The surface covered by the binder was a patch of short helices and connecting loops, with hydrophobic side chains at its center and charged ones around its rim. It belonged to a protein from Thermodesulfobacteriota annotated as pancreas/duodenum homeobox protein 1, possibly represented here by a single domain. All structures were modelled, and every effect on binding was computed rather than measured.

Target sequence: MTTTSFSLPSPETLAATFSPEALSGLFPAARADSFFEAMFGDASEGAYDISLVFAGAGSGELRFEFRLHQRPGHCLRCSLTYGLPQVFARHPVLDVKGLAAELAAMACGDSTSVSFELDATQTLAPDLHVIPLTVRCAGA

Starting binder sequence: GEEEELREELRELIEEAIELLREYDVDDFEDPEIYNALYALELFVIEYRNNHEMDYRKMIRMIKKTIRKLRRLLREEEQ

A model of the two together, with the target as the first chain:
Amino acid sequence: MTTTSFSLPSPETLAATFSPEALSGLFPAARADSFFEAMFGDASEGAYDISLVFAGAGSGELRFEFRLHQRPGHCLRCSLTYGLPQVFARHPVLDVKGLAAELAAMACGDSTSVSFELDATQTLAPDLHVIPLTVRCAGA
Amino acid sequence: GEEEELREELRELIEEAIELLREYDVDDFEDPEIYNALYALELFVIEYRNNHEMDYRKMIRMIKKTIRKLRRLLREEEQ
Repeated sequence: MTTTSFSLPSPETLAATFSPEALSGLFPAARADSFFEAMFGDASEGAYDISLVFAGAGSGELRFEFRLHQRPGHCLRCSLTYGLPQVFARHPVLDVKGLAAELAAMACGDSTSVSFELDATQTLAPDLHVIPLTVRCAGA
Repeated sequence: GEEEELREELRELIEEAIELLREYDVDDFEDPEIYNALYALELFVIEYRNNHEMDYRKMIRMIKKTIRKLRRLLREEEQ
């Protein structure tokens, strides 16, 4: 009986913890332009803003979304969003691994093992694509 | 027509990007300009395979720019 100490906080506590303000501090809006500059040499090549939102929890998982919002005068559906999950997972400017560790620490404590997974880009609207992020606090 | 010509040009550029990605591994490079170019090629190939509504002109412009940059950087590294 050594594995019961790592329960996720309540849904209400998680929603308060992962407020829009807290998440924008962990993944600032300016990071998108840094990413576009690194990848393409020109931040203006970016057709969308990137924000992180909390989407819920369950079964030992924390669920977030990277929301890709079309910038005025740009074409999101013409953009390179479907390849992003593979690049997001590895790119040092976005540092999704570091982000996942911080998110897990906030919900599950500093000593917890962390894994994360990005899922395929979803088109929710003509001006909104979503990349789901799952963060797992692996219980000991 | 013009769209058919753009589609063929894009296909040729994507084939060149795939060859470069087979020859060079992003993890073998510490120079951020090189590994970012390789990441960009990876992104272009995945997008080509999965996005049927892409902007061919924009894609062609971006791929050409990236391939020219990568080939220049790789030549300089070999010297």

The starting design, a 79-residue minibinder, laid its second helix across the target's Phe40, Leu80 and Val87, with further contacts from the following loop and third helix. Each step mutated the running best, initially this design.

The first step, p.Asn36Leu, came out behind in the prediction. In the binder's second helix, Asn36 had hydrogen-bonded to the target's His91 and the backbone of Ala38. Leucine lay against the target's Ala38, Pro92 and Val93 but could form neither bond, and binder Leu43 slipped away from target Phe40. The added hydrophobic contact apparently did not make up for the polar ones.

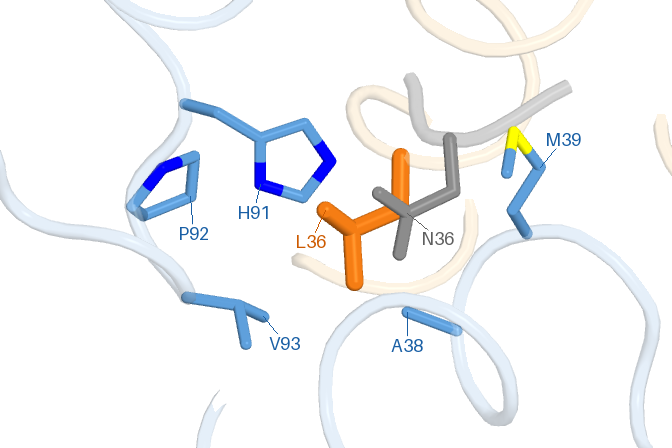
The p.Asn36Leu mutation near target Ala38, His91 and Pro92, with the old side chain gray, the new one orange and target residues blue. Only one of the repeated predictions is pictured each time, with dashes for its possible hydrogen bonds; the discussion ignores those that don't recur across predictions.

With p.Lys58Arg, predicted binding was essentially unchanged. Lys58, in the third helix, had only grazed the target's Glu45 and Ser79, whereas arginine formed a salt bridge with Glu45 and a hydrogen bond to its backbone. Losses elsewhere, including binder Met62 against target Leu80, may have offset the gain. The mutation was not kept.

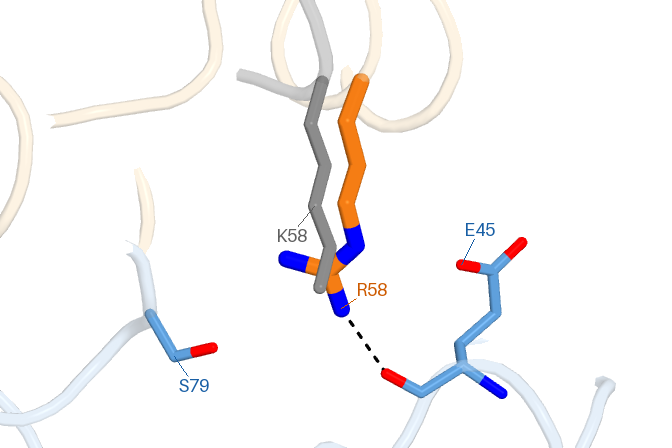
The p.Lys58Arg mutation beside target Glu45 and Ser79.

The pair p.Ile46His/p.Glu47Phe was computed to be unfavorable. Late in the second helix, Ile46 had rested on the target's Gly83 and Gln86, while Glu47 hydrogen-bonded to the backbone of target Thr81, Tyr82 and Gly83. The mutant could not be placed reliably on the target. Phenylalanine cannot accept those bonds, which offered one explanation, but histidine may also have contributed.

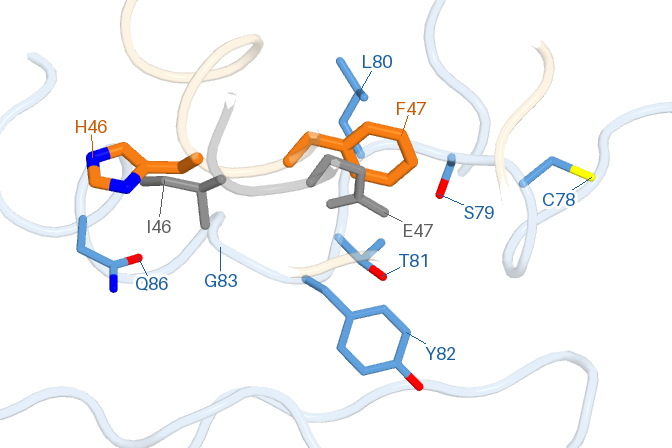
The p.Ile46His/p.Glu47Phe mutations with target Leu80, Thr81, Tyr82, Gly83 and Gln86.

After p.Asn36Gln/p.Tyr39Leu, the design was less likely to bind, by the model. Glutamine touched the target's His91 and Pro92 without reproducing asparagine's hydrogen bonds. One helical turn along, leucine kept tyrosine's contacts with target Arg90 and His91 but did not reach Met39. Either the longer amide or the missing ring could have been responsible.

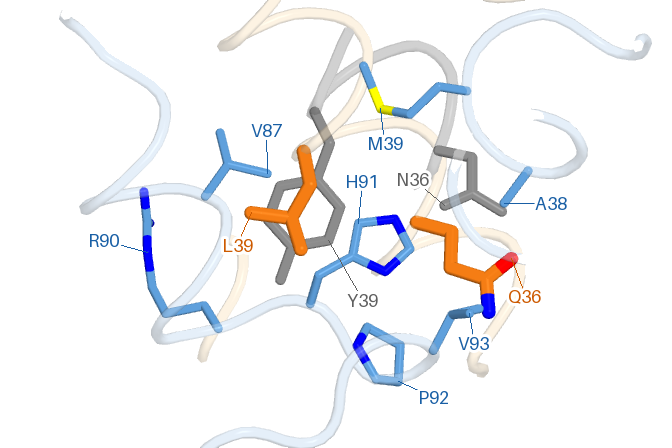
The p.Asn36Gln/p.Tyr39Leu mutations with target Ala38, Met39, Arg90 and His91.

On its own, p.Glu47Tyr was predicted to be harmful. Glutamate had lain along the target's Leu80 and Tyr82 and bonded to the backbone where a target helix begins. Such helix ends expose amide groups that suit a carboxylate. With tyrosine, no dependable binding arrangement emerged, suggesting that a bulky ring fitted this spot poorly.

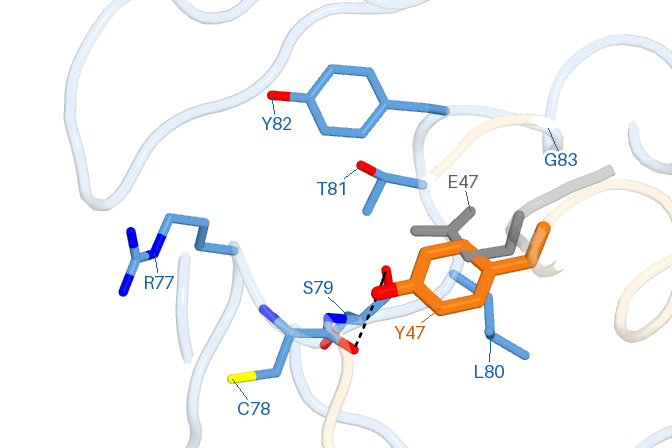
The p.Glu47Tyr mutation beside the target segment from Arg77 to Gly83.

In the third helix, p.Lys58Leu/p.Lys65Arg reduced predicted binding. Both lysines had been marginal to the interface. Leu58 merely brushed the target's Cys78, while Arg65 gained a salt bridge with target Glu45. However, the binder's Leu43 and Met62 both lost contact with target Phe40, so central packing may have mattered more than the new charge pair.

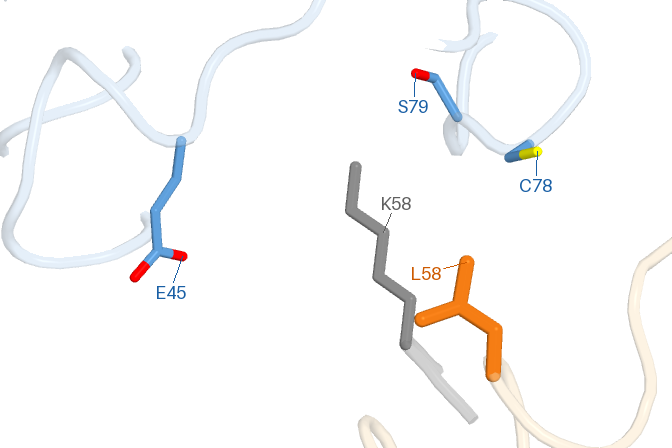
The p.Lys58Leu mutation near target Glu45, Cys78 and Ser79.

The step p.Tyr39Arg/p.Leu43Thr came out far behind in the prediction. Leu43 had sat at the heart of the interface, among the target's Phe40, Leu80, Gly83, Leu84 and Val87, with Tyr39 adjoining it against target Arg90 and His91. The mutant's placement was uncertain. Threonine probably underfilled the hydrophobic site, and arginine may have been repelled by Arg90, though the effects were not separated.

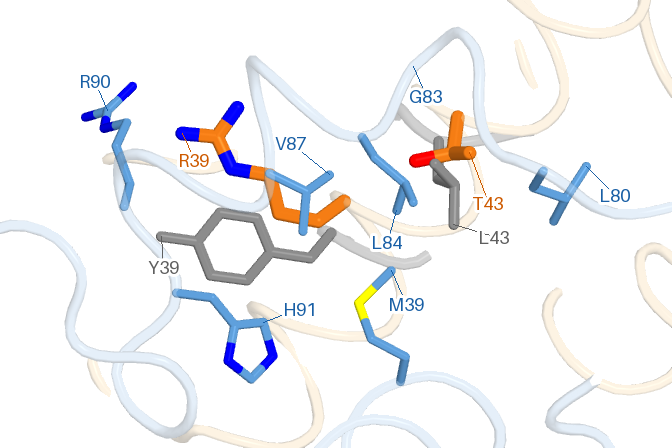
The p.Tyr39Arg/p.Leu43Thr mutations with target Met39, Leu80, Leu84, Val87 and Arg90.

The mutation p.Tyr56Lys was predicted to be harmless. Neither side chain at this third-helix position made lasting contact with the target, and only a neighboring contact, binder Asp55 against target Cys78, disappeared. The running best stayed as it was.

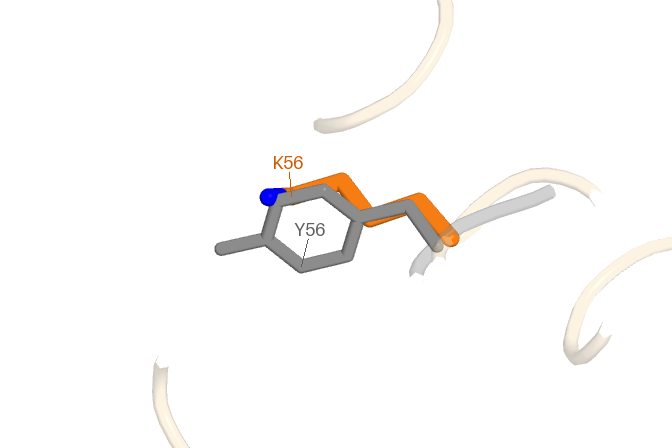
The p.Tyr56Lys mutation, with no target residue close enough to be drawn.

For p.Tyr35Phe/p.Asn51Asp, predicted binding stayed about level. Phenylalanine rested on the target's Pro92 just as tyrosine had, so the hydroxyl seemed dispensable. In the binder's loop, Asp51 gave up asparagine's hydrogen bonds to the backbone of target Arg77 and Ser79, while neighboring His52 took over its contact with target Tyr82. The loop appeared adaptable, but neither mutation was kept.

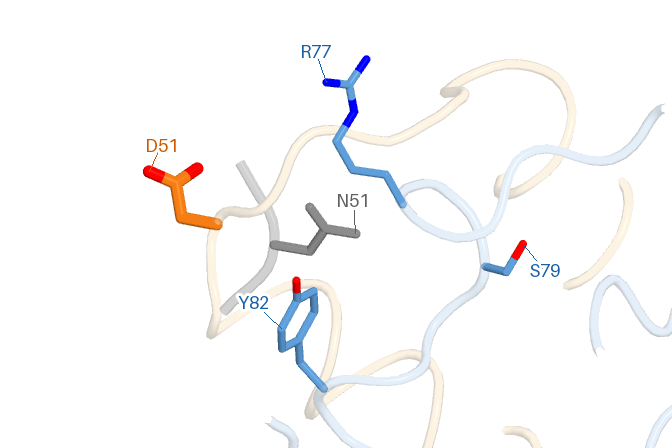
The p.Asn51Asp mutation near target Arg77, Ser79 and Tyr82.

Combining p.Leu43Arg/p.Glu47Tyr was computed to be strongly unfavorable. No trustworthy complex was obtained once the central leucine and the backbone-binding glutamate were both replaced. The setback exceeded that of Tyr47 alone, suggesting an extra penalty for putting a long, charged side chain among the target's Phe40, Leu80 and Leu84.

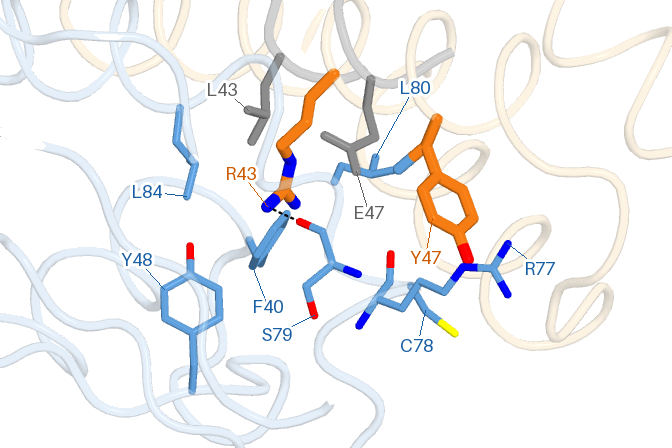
The p.Leu43Arg/p.Glu47Tyr mutations with target Phe40, Tyr48, Leu80 and Leu84.

With p.Glu42Asn/p.Leu43Phe, the design was much less likely to bind, by the model. Glu42, in the second helix, had formed a salt bridge with the target's Arg90, which neutral asparagine cannot replace. Phenylalanine kept position 43 hydrophobic but may have been too large for the site. The mutant had no convincing placement, leaving both explanations open.

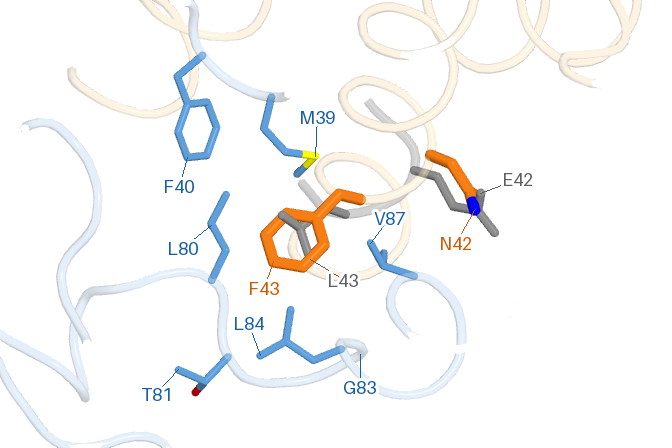
The p.Glu42Asn/p.Leu43Phe mutations with target Phe40, Leu80, Leu84 and Val87.

The step p.Tyr39Phe/p.Met62Leu came out far ahead in the prediction. The binder's Phe39 retained tyrosine's contacts with target Met39, Arg90 and His91 and added Val87, plausibly because a ring without a hydroxyl settled better against this partly hydrophobic surface. In the third helix, Leu62 stayed on target Phe40 and exchanged Leu80 for Glu45. Neither mutation was tested alone, and both entered the running best.

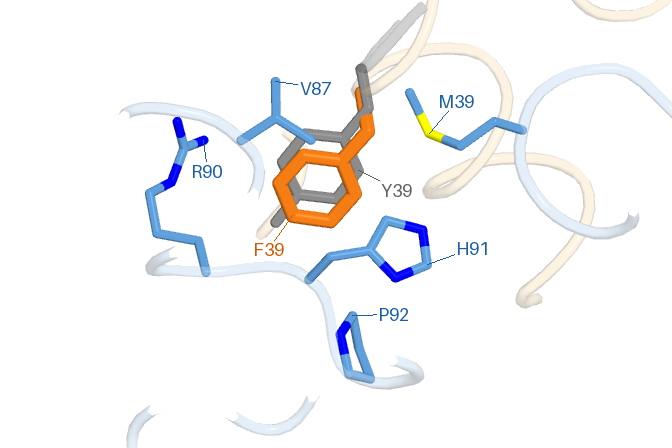
The p.Tyr39Phe mutation among target Met39, Val87, Arg90, His91 and Pro92.

On this background, p.Glu47Asp/p.Asn50Lys made no clear difference to predicted binding. Aspartate preserved the hydrogen bonds to the backbone of target Thr81, Tyr82 and Gly83, although its shorter chain packed only against Leu80. At the end of the second helix, Lys50 leaned on target Tyr82, which asparagine had hardly reached. A shorter acid thus seemed acceptable at position 47, but the pair was not retained.

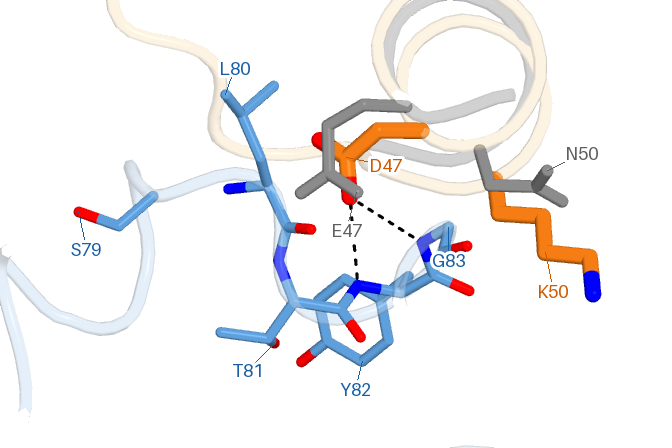
The p.Glu47Asp/p.Asn50Lys mutations beside target Leu80, Thr81, Tyr82 and Gly83.

Predicted binding was improved by p.Glu30Asp/p.Glu47Ser. Position 30, in a binder loop, had no persistent target contact with either acid. Ser47 abandoned glutamate's hydrogen bonds and instead bonded to the backbone of target Leu80, while still touching that residue. The original bonds were evidently not essential, and a small polar side chain may have fitted more easily, though the contacts did not establish the source of the gain. Both mutations were carried forward.

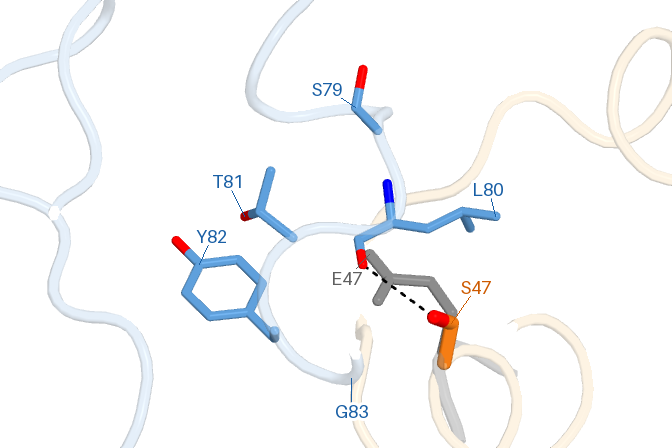
The p.Glu47Ser mutation beside target Ser79, Leu80, Thr81, Tyr82 and Gly83.

In the second helix, p.Ala40Leu/p.Phe44Leu was predicted to be harmful. The binder's Leu40 reached target Phe40 as well as Met39, but Leu44 held only Leu80, where phenylalanine had spanned target Phe40 and Leu80. Polar links from the binder's Lys58 and Arg61 to target Glu45 also disappeared. Redistributing bulk along the helix may have shifted how the binder sat.

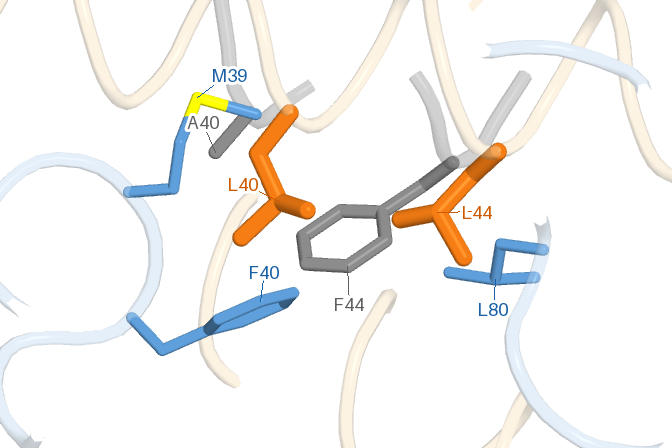
The p.Ala40Leu/p.Phe44Leu mutations facing target Met39, Phe40 and Leu80.

Under p.Asn36Arg/p.Phe39Pro, predicted binding was sharply reduced. Arg36 still touched the target's Ala38 but lacked the hydrogen bond to His91. Proline met only target His91, giving up the ring's broad contact with Met39, Val87, Arg90 and Pro92, and it probably strained the binder's helix too. New contacts from binder His52 did not rescue the design.

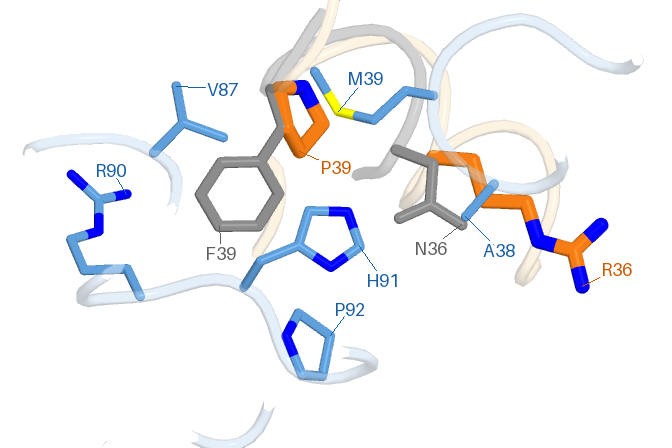
The p.Asn36Arg/p.Phe39Pro mutations with target Ala38, Val87, Arg90, His91 and Pro92.

The pair p.Ala40Asn/p.Asp55Ser was computed to be very unfavorable. The binder's Asn40 gained a hydrogen bond to the backbone of target Met39 and a contact with Phe40, while binder Leu62 lost its own contact with that ring. Loop position 55 only skimmed target Cys78 before and after. As with leucine, enlarging Ala40 may have crowded the site, although the serine could not be ruled out as a cause.

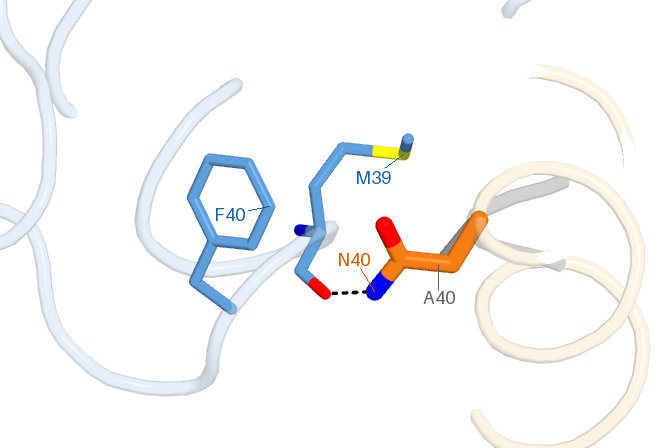
The p.Ala40Asn mutation against target Met39 and Phe40.

The step p.Ile18Glu was predicted to be helpful. Neither residue at this first-helix position contacted the target consistently. Elsewhere, the binder's loop gained contacts through His52 on target Tyr82 and Met54 on target Leu80. Any effect was presumably indirect, and the contacts did not reveal how it arose. The mutation joined the running best.

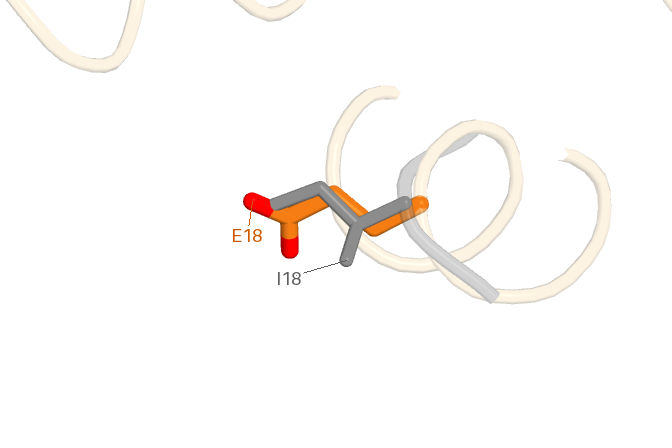
The p.Ile18Glu mutation, with no target residue near enough to be drawn.

The best design overall carried p.Ile18Glu/p.Glu30Asp/p.Tyr39Phe/p.Glu47Ser/p.Met62Leu. It came out far ahead of the start in the prediction, with a confidently modelled interface.

Final binder sequence: GEEEELREELRELIEEAEELLREYDVDDFDDPEIYNALFALELFVISYRNNHEMDYRKMIRLIKKTIRKLRRLLREEEQ

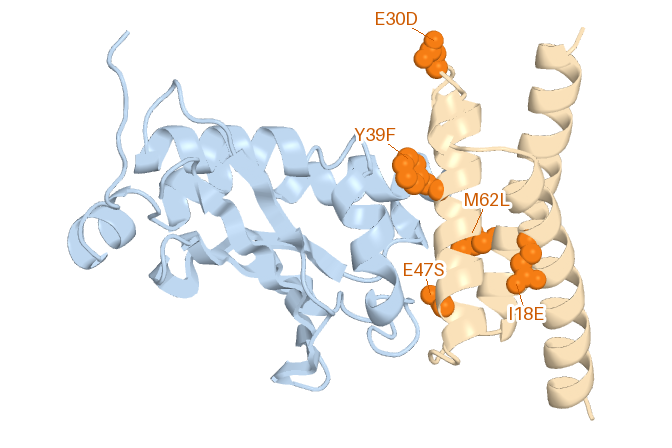
The whole final complex, with the target pale blue, the binder pale orange and side chains that differ from the start as orange spheres.

Taken together, the predictions favored a closely fitted hydrophobic face on the binder's second helix. Leu43 lay against the target's Met39, Leu80 and Leu84, Phe44 spanned target Phe40 and Leu80, and Phe39 covered target Val87, Arg90, His91 and Pro92. Ile46 met target Gly83 and Gln86, while Met59 and Leu62 extended the hydrophobic face from the third helix. Small side chains were preferred at binder positions 40 and 47, alanine at the former and serine at the latter, where acids were also tolerated.

Around the rim, the favored design paired Asn36 with target His91, Glu42 with target Arg90, Glu53 with target Arg77, and Lys58 and Arg61 with target Glu45. The predictions argued against aromatic rings at binder position 47 and against losing the asparagine at 36. They also disfavored replacing Leu43, removing the ring at 39 or enlarging Ala40, although that evidence came from paired mutations. Extra salt bridges or hydrogen bonds brought no predicted benefit in variants that also lost packing against the target's Phe40 or Leu80, unless accompanied by other favorable changes, so the fit of the whole face appeared to matter more than any added bond.